# Side-chain swaps in a minibinder against a Pseudodesulfovibrio STAS domain protein

The target, a STAS domain-containing protein from Pseudodesulfovibrio, had the sequence: MTASVSIMPCADHLRVTVVGDIRSIDEIIHFSTRYRAAARQYGLRGILLDYRRAVFHLDYHDLLELAEYAADRHFQLDGLRLAALCAPEHLAQHRRYETIAANRSTAYLVFTDETEAMDRLSAS

The starting design was a 91-residue minibinder: SYAFIYDELIESAVNLLDEVAKSDPELAADLWNIFNKYTDELDVKTSEEEVIDKFKEMFEEMMKVSDDPEINKQLQDLYDDADEMKKELNQ

Modelled complex:
């Protein structure tokens, strides 16, 4: 049931790999709190979220609640750059969240190509 | 909920550790090691009361490592805040 989450500090970014099934926003809040703390520990401002092996079993209400949480926490003011990687077959769900979050002034950018995601993290 | 309590406790701890790192990097490294030790044990299945108790234990251990009275006062404040959170949970 529980997905595995790996947090690896690299030279210029934090790499977060999620493998398995995510079934609640509480799980996402938990691992996002973990990776945000790790980014601060290592002084890294870029975070690559590798969701290519993750499946998010979330409905529309879940996505709204998650976006409201992110807005309340003022993630747009964190100074972190996030780029997500997903499997092509899951892109539509991630795009839905991308739109919902953007409507609340929170950036969530999703890619299927690792080079494009890394370019997002390097942009100034 | 668990995730919101966890988030609040993490944020408070990390804010202090960031401040310590600015003035005492060696102490900050020790405190981060303690932080990682306690937080690595937690997951979404951990009860709210257990999460709070683990953070209280973490702050106590950090106070044993730190010789700085100002940092220890801040750690005590965090411990007391967690204790108050636990009281509110049990009401």
């Amino acid at each position: 049931m529980t997905a595995s989450v790996s947090i690896m500090p690299c030279a210029d970014h934090l790499r977060v790999t999620v493998v398995g099934d995510i079934r609640s926003i509480d799980e996402i809040i938990h691992f996002s709190t973990r990776y945000r703390a790790a980014a601060r520990q290592y002084g890294l401002r870029g975070i690559l979220l590798d969701y290519r092996r993750a499946v998010f079993h979330l409905d529309y209400h879940d996505l709204l609640e998650l976006a409201e949480y992110a807005a309340d926490r003022h993630f747009q003011l964190d100074g972190l750059r996030l780029a997500a990687l997903c499997a092509p077959e899951h892109l539509a769900q991630h795009r839905r969240y991308e739109t919902i979050a953007a409507n609340r002034s929170t950036a969530y950018l999703v890619f299927t190509d690792e080079t494009e995601a890394m370019d997002r993290l390097s942009a100034s | 909920s668990y995730a919101f309590i966890y988030d609040e406790l993490i944020e408070s701890a990390v804010n202090l550790l960031d401040e310590v790192a600015k003035s005492d990097p060696e102490l900050a490294a020790d405190l981060w090691n303690i932080f990682n030790k306690y937080t690595d044990e937690l997951d979404v299945k951990t009860s709210e009361e257990e999460v709070i108790d683990k953070f209280k234990e973490m702050f106590e251990e950090m106070m044993k490592v730190s010789d700085d009275p100002e940092i220890n006062k801040q750690l005590q404040d965090l411990y007391d805040d967690a204790d108050e959170m636990k009281k509110e949970l049990n009401q």

The site comprised a helical stretch of the target from Asp26 to Gln41, a neighbouring helical patch bearing Tyr69, Arg73 and Phe75, and the N-terminal Met1. The binder faced it with its first two helices and the loop after them. All structures and binding outcomes described here were computed predictions, not laboratory measurements.

## The first helix and the loop

The first design put phenylalanine in place of the binder's Tyr6, lysine in place of Asp30 and histidine in place of Thr46. Tyr6 had rested on the target's His30 and Thr33, while the other two had no stable contact. The modelled interface deteriorated sharply. No reliable pose emerged, and the loss could not be assigned to any one swap.

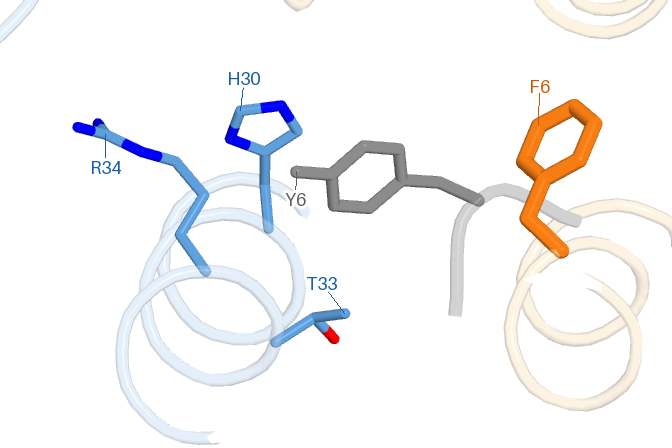
Phenylalanine (orange) in place of Tyr6 (gray), overlaid on the earlier pose, with the target's His30, Thr33 and Arg34 (blue). These views use one predicted model apiece and draw its polar contacts as dashes; the text goes by what most predictions agree on, which may be fewer bonds.

Next came aspartate in place of Glu11, tyrosine in place of Asp43 and glutamate in place of Lys45. Glu11 had formed salt bridges with the target's Arg40 and Arg73, Asp43 had grazed His30, and Lys45 had brushed Met1 and Thr2. This design ranked far worse. Asp11 kept the bridges and Tyr43 still grazed His30, but Glu45 drifted from the target and the binder's Tyr2 stopped packing on His30. These modest shifts did not explain so large a drop.

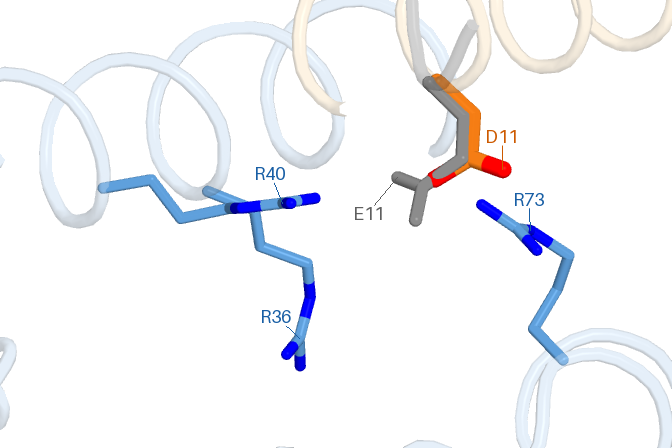
Aspartate in place of Glu11, with the target's Arg36, Arg40 and Arg73.

Aspartate again replaced the arginine-bridging Glu11, now with tryptophan in place of Phe35, which lay on the target's Ala37, and serine in place of Leu42, which lightly touched His30. The combination underperformed badly in silico and could not be placed with confidence. Both designs with the shorter acid at position 11 had fared poorly, but neither isolated it.

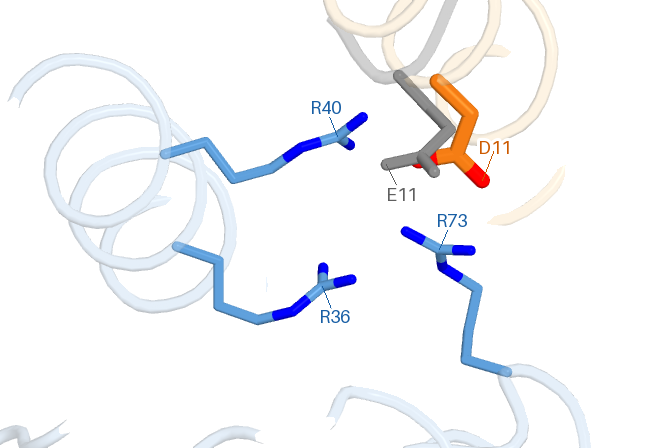
Aspartate in place of Glu11, overlaid on the earlier pose, with the target's Arg36, Arg40 and Arg73.

A single swap put tyrosine in place of Asp7, which had packed against the target's Tyr69 and Arg73, hydrogen-bonding to the former and forming a salt bridge with the latter. The modelled interface improved, and this design became the running best. Tyr7 packed on the target's Thr33, Arg73 and Phe75. A broad ring covering this partly nonpolar patch was probably worth more than the polar bonds it displaced.

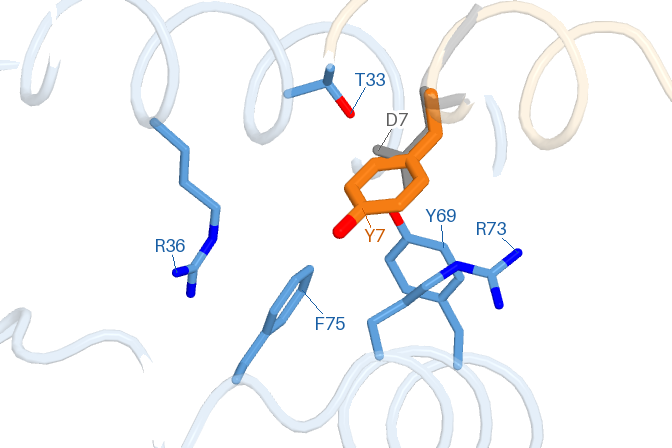
Tyrosine in place of Asp7, with the target's Thr33, Arg36, Tyr69, Arg73 and Phe75.

Glutamine was then tried in place of Asp18, a salt-bridge partner of the target's Arg40. The ranking hardly moved, and Asp18 stayed. Gln18 hydrogen-bonded to Arg40 and packed against it, suggesting that a neutral polar group could stand in for the charge. A backbone hydrogen bond from the binder's Leu42 to His30 disappeared without evident cost.

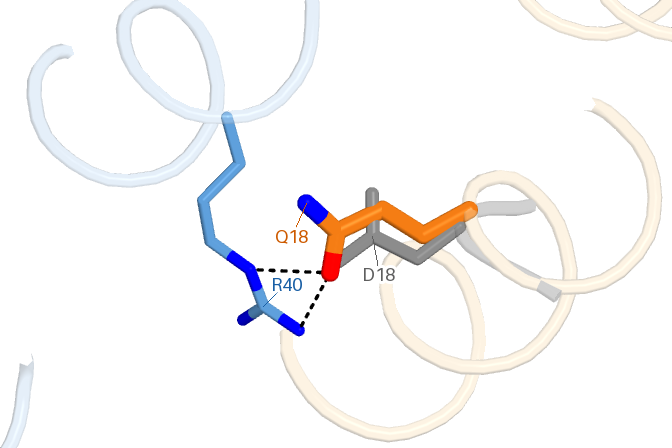
Glutamine in place of Asp18, with the target's Arg40.

## Contacts along the target helix from His30 to Gln41

With leucine in place of Tyr6, the residue lying on the target's His30 and Thr33, the design was expected to be a much weaker binder. Leu6 still packed on both, so the identity of its partners did not account for the result. A branched side chain may have matched this surface less well than a flat ring, which can stack against histidine.

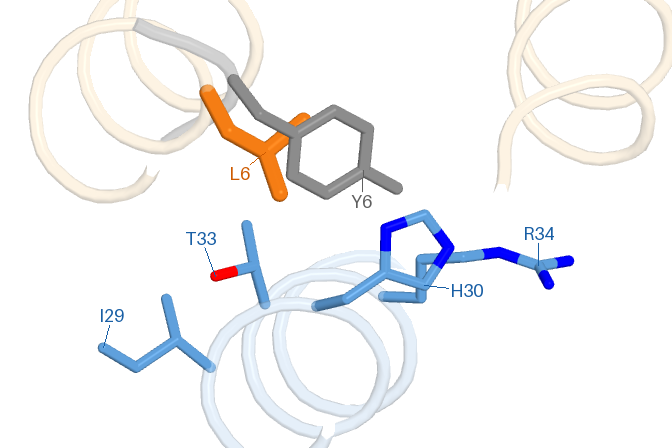
Leucine in place of Tyr6, with the target's Ile29, His30, Thr33 and Arg34.

On the binder's second helix, tyrosine was put in place of Trp32, which leaned on the target's Gln41. The design ranked worse and was dropped. Tyr32 retained that contact, but its smaller ring presumably covered less surface than the indole.

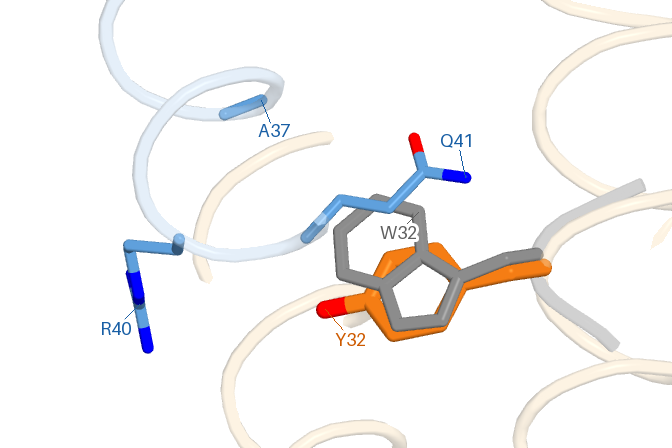
Tyrosine in place of Trp32, with the target's Ala37, Arg40 and Gln41.

Isoleucine in place of Tyr6 again altered the side chain facing the target's His30 and Thr33. Here the modelled interface deteriorated severely. Ile6 only skimmed those residues, and added packing of the binder's Val14 on Ala37 did not compensate. As with leucine, the missing ring was a likely cause, perhaps compounded by isoleucine's branching close to the backbone.

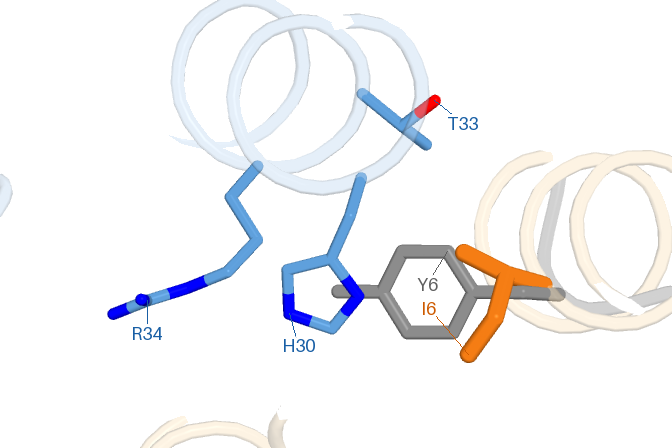
Isoleucine in place of Tyr6, with the target's His30, Thr33 and Arg34.

Another design combined leucine in place of Phe4, histidine in place of Asn15 and phenylalanine in place of Trp32. In the running best, Phe4 packed on the target's Arg73, Asn15 hydrogen-bonded to Arg40, and Trp32 met Gln41. The variant ranked far worse. Leu4 shifted to Tyr69, His15 found no lasting partner, and the binder's Phe35 left Ala37, although Phe32 still reached Gln41. Several losses may have added up.

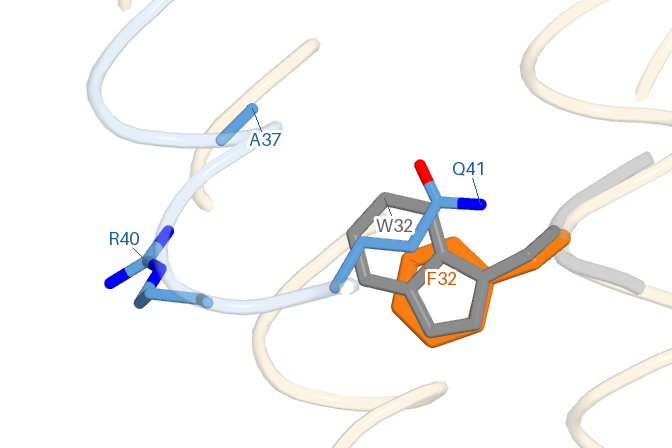
Phenylalanine in place of Trp32, with the target's Ala37, Arg40 and Gln41.

Aspartate in place of Asn15 changed only that hydrogen-bond partner of the target's Arg40. Performance in silico was essentially level, and the swap was not retained. Asp15 formed a salt bridge with the arginine, but perhaps added little because the binder's Glu11 and Asp18 already lay nearby.

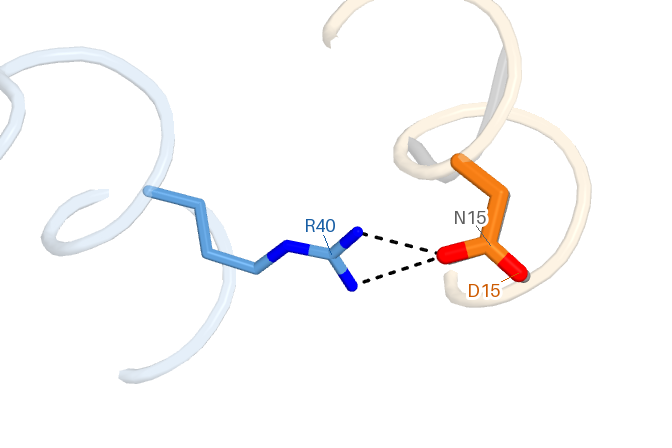
Aspartate in place of Asn15, with the target's Arg40.

Phenylalanine was then tested alone in place of Tyr6, over the target's His30 and Thr33. This design was expected to be a stronger binder and took over as the running best, retaining Tyr7. Phe6 kept both contacts and also reached Arg34, while the binder's Val44 settled against Asp26. The position apparently wanted the ring without its hydroxyl, which can be costly to bury. This cast suspicion on Lys30 or His46 in the first design, although that design had also lacked Tyr7.

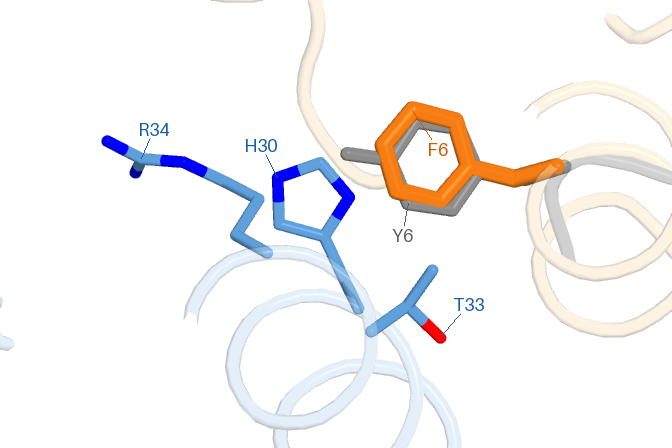
Phenylalanine in place of Tyr6, with the target's His30, Thr33 and Arg34.

## The two ends of the site

Asparagine in place of Ser1 was combined with glutamate in place of Phe4 and threonine in place of Trp32. Ser1 had brushed the target's Asp26, Phe4 had packed on Tyr69 and Arg73, and Trp32 on Gln41. The design underperformed by a wide margin in silico, with no dependable pose. Removing large aromatic groups from both ends of the interface was a plausible cause.

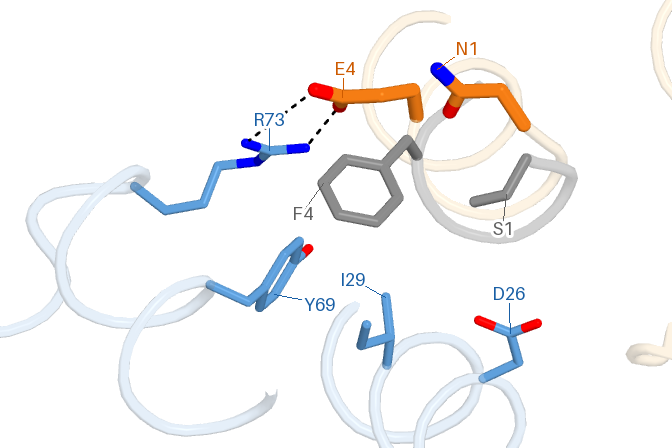
Glutamate in place of Phe4 and asparagine in place of Ser1, with the target's Asp26, Ile29, Tyr69 and Arg73.

The following design carried glycine in place of Asp18, isoleucine in place of Leu42 and glutamate in place of Asp43. Asp18 had paired with the target's Arg40, Leu42 had hydrogen-bonded to His30 through its backbone, and Asp43 had grazed His30. It ranked far worse. The loop contacts survived and the binder's Val14 gained Ala37, but Gly18 lost the arginine, Ala3 left Asp26 and Phe4 left Tyr69. Glycine may have loosened the first helix, though it was not tested alone.

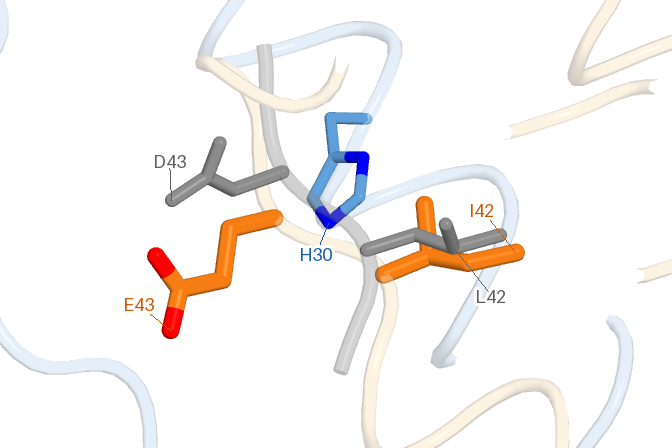
Isoleucine in place of Leu42 and glutamate in place of Asp43, with the target's His30.

Valine was introduced in place of Ile10, along with aspartate in place of Asn15 and lysine in place of Glu48. Ile10 had packed on the target's Thr33 and Asn15 had hydrogen-bonded to Arg40, while Glu48, in the third helix, made no regular contact. The design outperformed the running best in silico, and all three swaps were carried forward. Val10 stayed on Thr33, Asp15 bridged to Arg40, and Lys48 remained clear of the target. Since Asp15 alone had made little difference earlier, the contacts left the source of the gain unresolved.

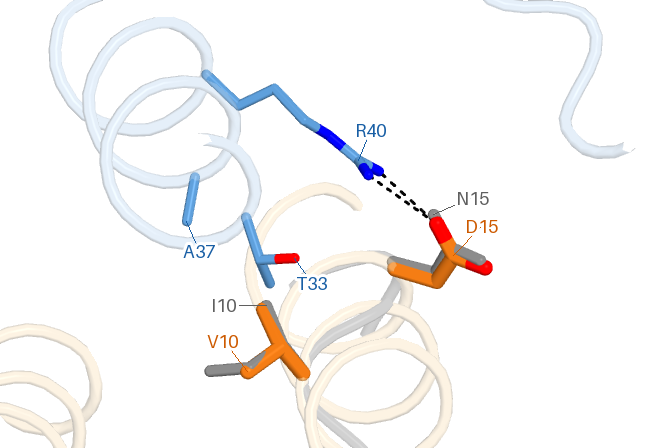
Valine in place of Ile10 and aspartate in place of Asn15, with the target's Thr33, Ala37 and Arg40.

Glutamate in place of Phe4 returned, accompanied by glutamine in place of Glu11 and serine in place of Asn36. The original residues had, respectively, packed on the target's Tyr69 and Arg73, bridged to Arg40 and hydrogen-bonded to Gln41. A weaker binder was predicted. Glu4 formed a salt bridge with Arg73, but Gln11 and Ser36 made only glancing contact with the old partners. The new charge pair seemingly did not repay the lost packing and polar bonds.

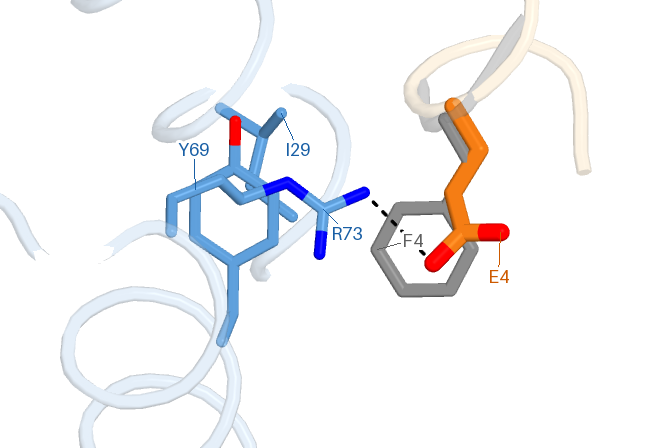
Glutamate in place of Phe4, with the target's Ile29, Tyr69 and Arg73.

## Around the target's His30 and N-terminus

Leucine was placed at position 6 once more, now in place of Phe6, which spanned the target's His30, Thr33 and Arg34. The modelled interface deteriorated greatly. Leu6 no longer reached Arg34, and the binder's Ala3 and Val44 both came away from Asp26. Together with the earlier swaps, this suggested that an aromatic ring here helped seat the surrounding interface.

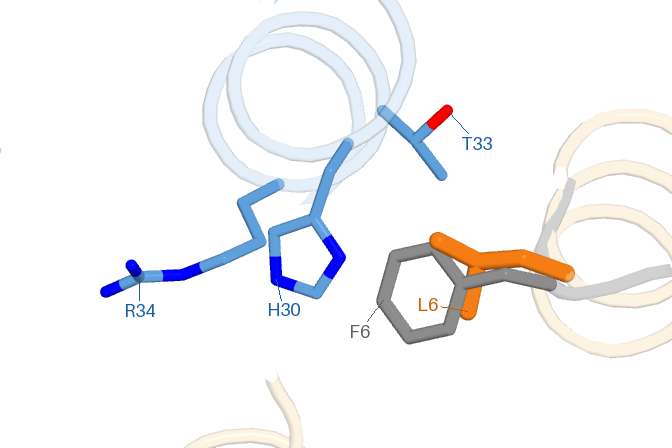
Leucine in place of Phe6, with the target's His30, Thr33 and Arg34.

In the loop, threonine was put in place of Asp43, which only skirted the target's His30. The design ranked about level with the running best and was not adopted. Thr43 was equally peripheral, which probably explained the tolerance, and a new hydrogen bond from the binder's Ser1 to Asp26 brought no clear benefit.

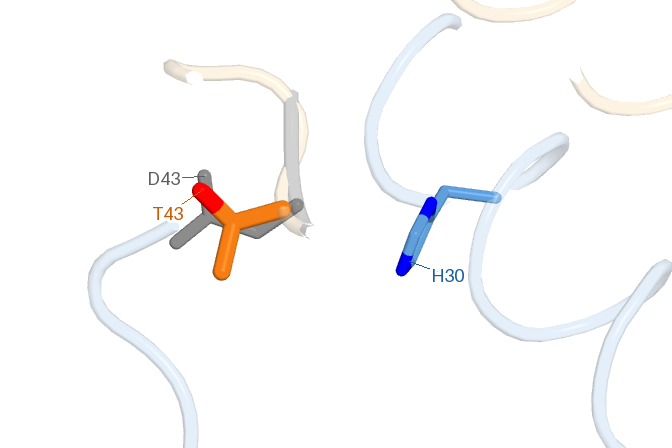
Threonine in place of Asp43, with the target's His30.

Glycine in place of Lys45 removed a side chain that lightly touched the target's Met1. Predicted binding was much the same, so Lys45 remained. Gly45 had no consistent contact, while the binder's Ser1 hydrogen-bonded to Asp26 and its Asp43 to the backbone of Met1. The lysine seemed to contribute little.

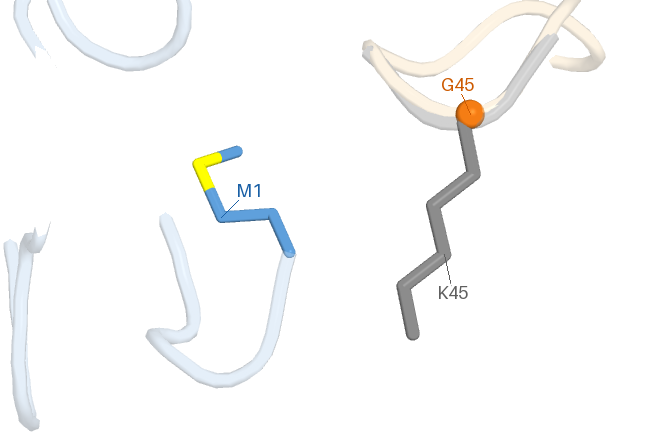
Glycine in place of Lys45, with the target's Met1.

A further design had aspartate in place of Phe4, glycine in place of Asn36 and isoleucine in place of Leu42. These residues had supplied packing on the target's Tyr69 and Arg73, a hydrogen bond to Gln41 and a backbone hydrogen bond to His30. It underperformed in silico. Asp4 bridged to Arg73, and Ile42 kept the backbone bond while packing on His30. However, Gly36 lost Gln41, and the binder's Tyr2 and Ala3 stopped packing on His30 and Asp26. Again an acid at position 4 seemed not to offset the combined losses.

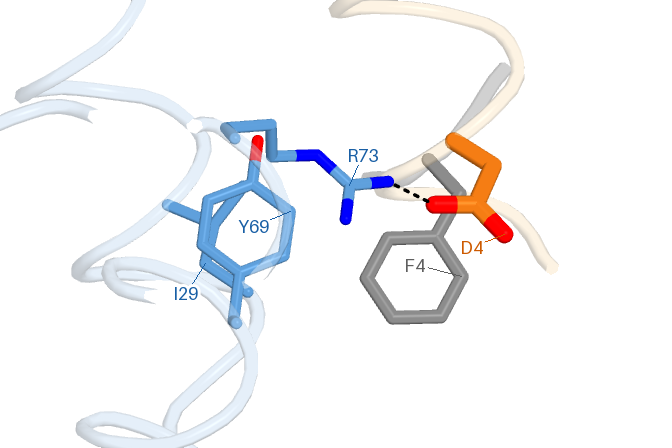
Aspartate in place of Phe4, with the target's Ile29, Tyr69 and Arg73.

## What the predictions favored

The best design overall carried Phe6, Tyr7, Val10, Asp15 and Lys48. It ranked far better than the start and had a confidently predicted interface.

Its sequence was: SYAFIFYELVESAVDLLDEVAKSDPELAADLWNIFNKYTDELDVKTSKEEVIDKFKEMFEEMMKVSDDPEINKQLQDLYDDADEMKKELNQ

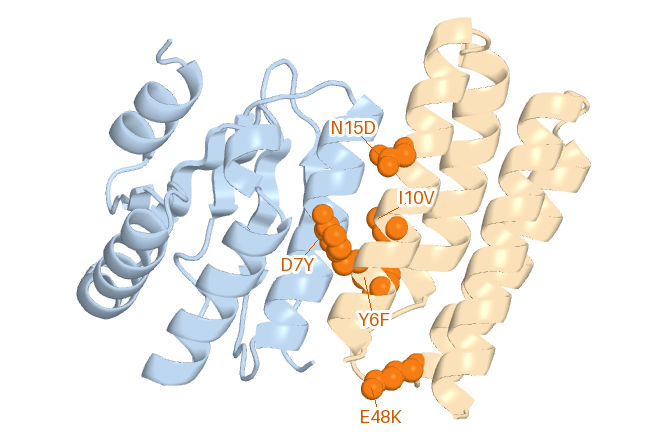
The final complex, with the target in pale blue, the binder in pale orange and side chains differing from the start as orange spheres.

The predictions favored an aromatic face on the binder's first helix. The clearest preferences were phenylalanine at position 6, against the target's His30, Thr33 and Arg34, and tyrosine over aspartate at position 7, against Arg73 and Phe75. Beside them, the binder's Tyr2 met His30, Ala3 met Asp26 and Ile29, Phe4 met Tyr69 and Arg73, and the small nonpolar Val10 met Thr33. On the second helix, tryptophan was preferred to tyrosine at position 32, over the target's Ala37 and Gln41, supported by the binder's Phe35 and the hydrogen-bonding Asn36.

Acidic binder residues answered the target's arginines: Glu8 paired with Arg73, Asp40 with Arg34, and Glu11, Asp15 and Asp18 with Arg40. Neutral amides served about as well at position 15 or 18. In the loop, the binder's Leu42 backbone and nonpolar Val44 held the region around His30, while positions 43 and 45 each tolerated a swap.

The predictions argued most firmly against leucine or isoleucine at position 6, and also against a smaller ring at position 32. More tentatively, because these swaps came only in combinations, they disfavored replacing Phe4, shortening or neutralizing Glu11, stripping the side chain from Asp18, and shrinking Asn36.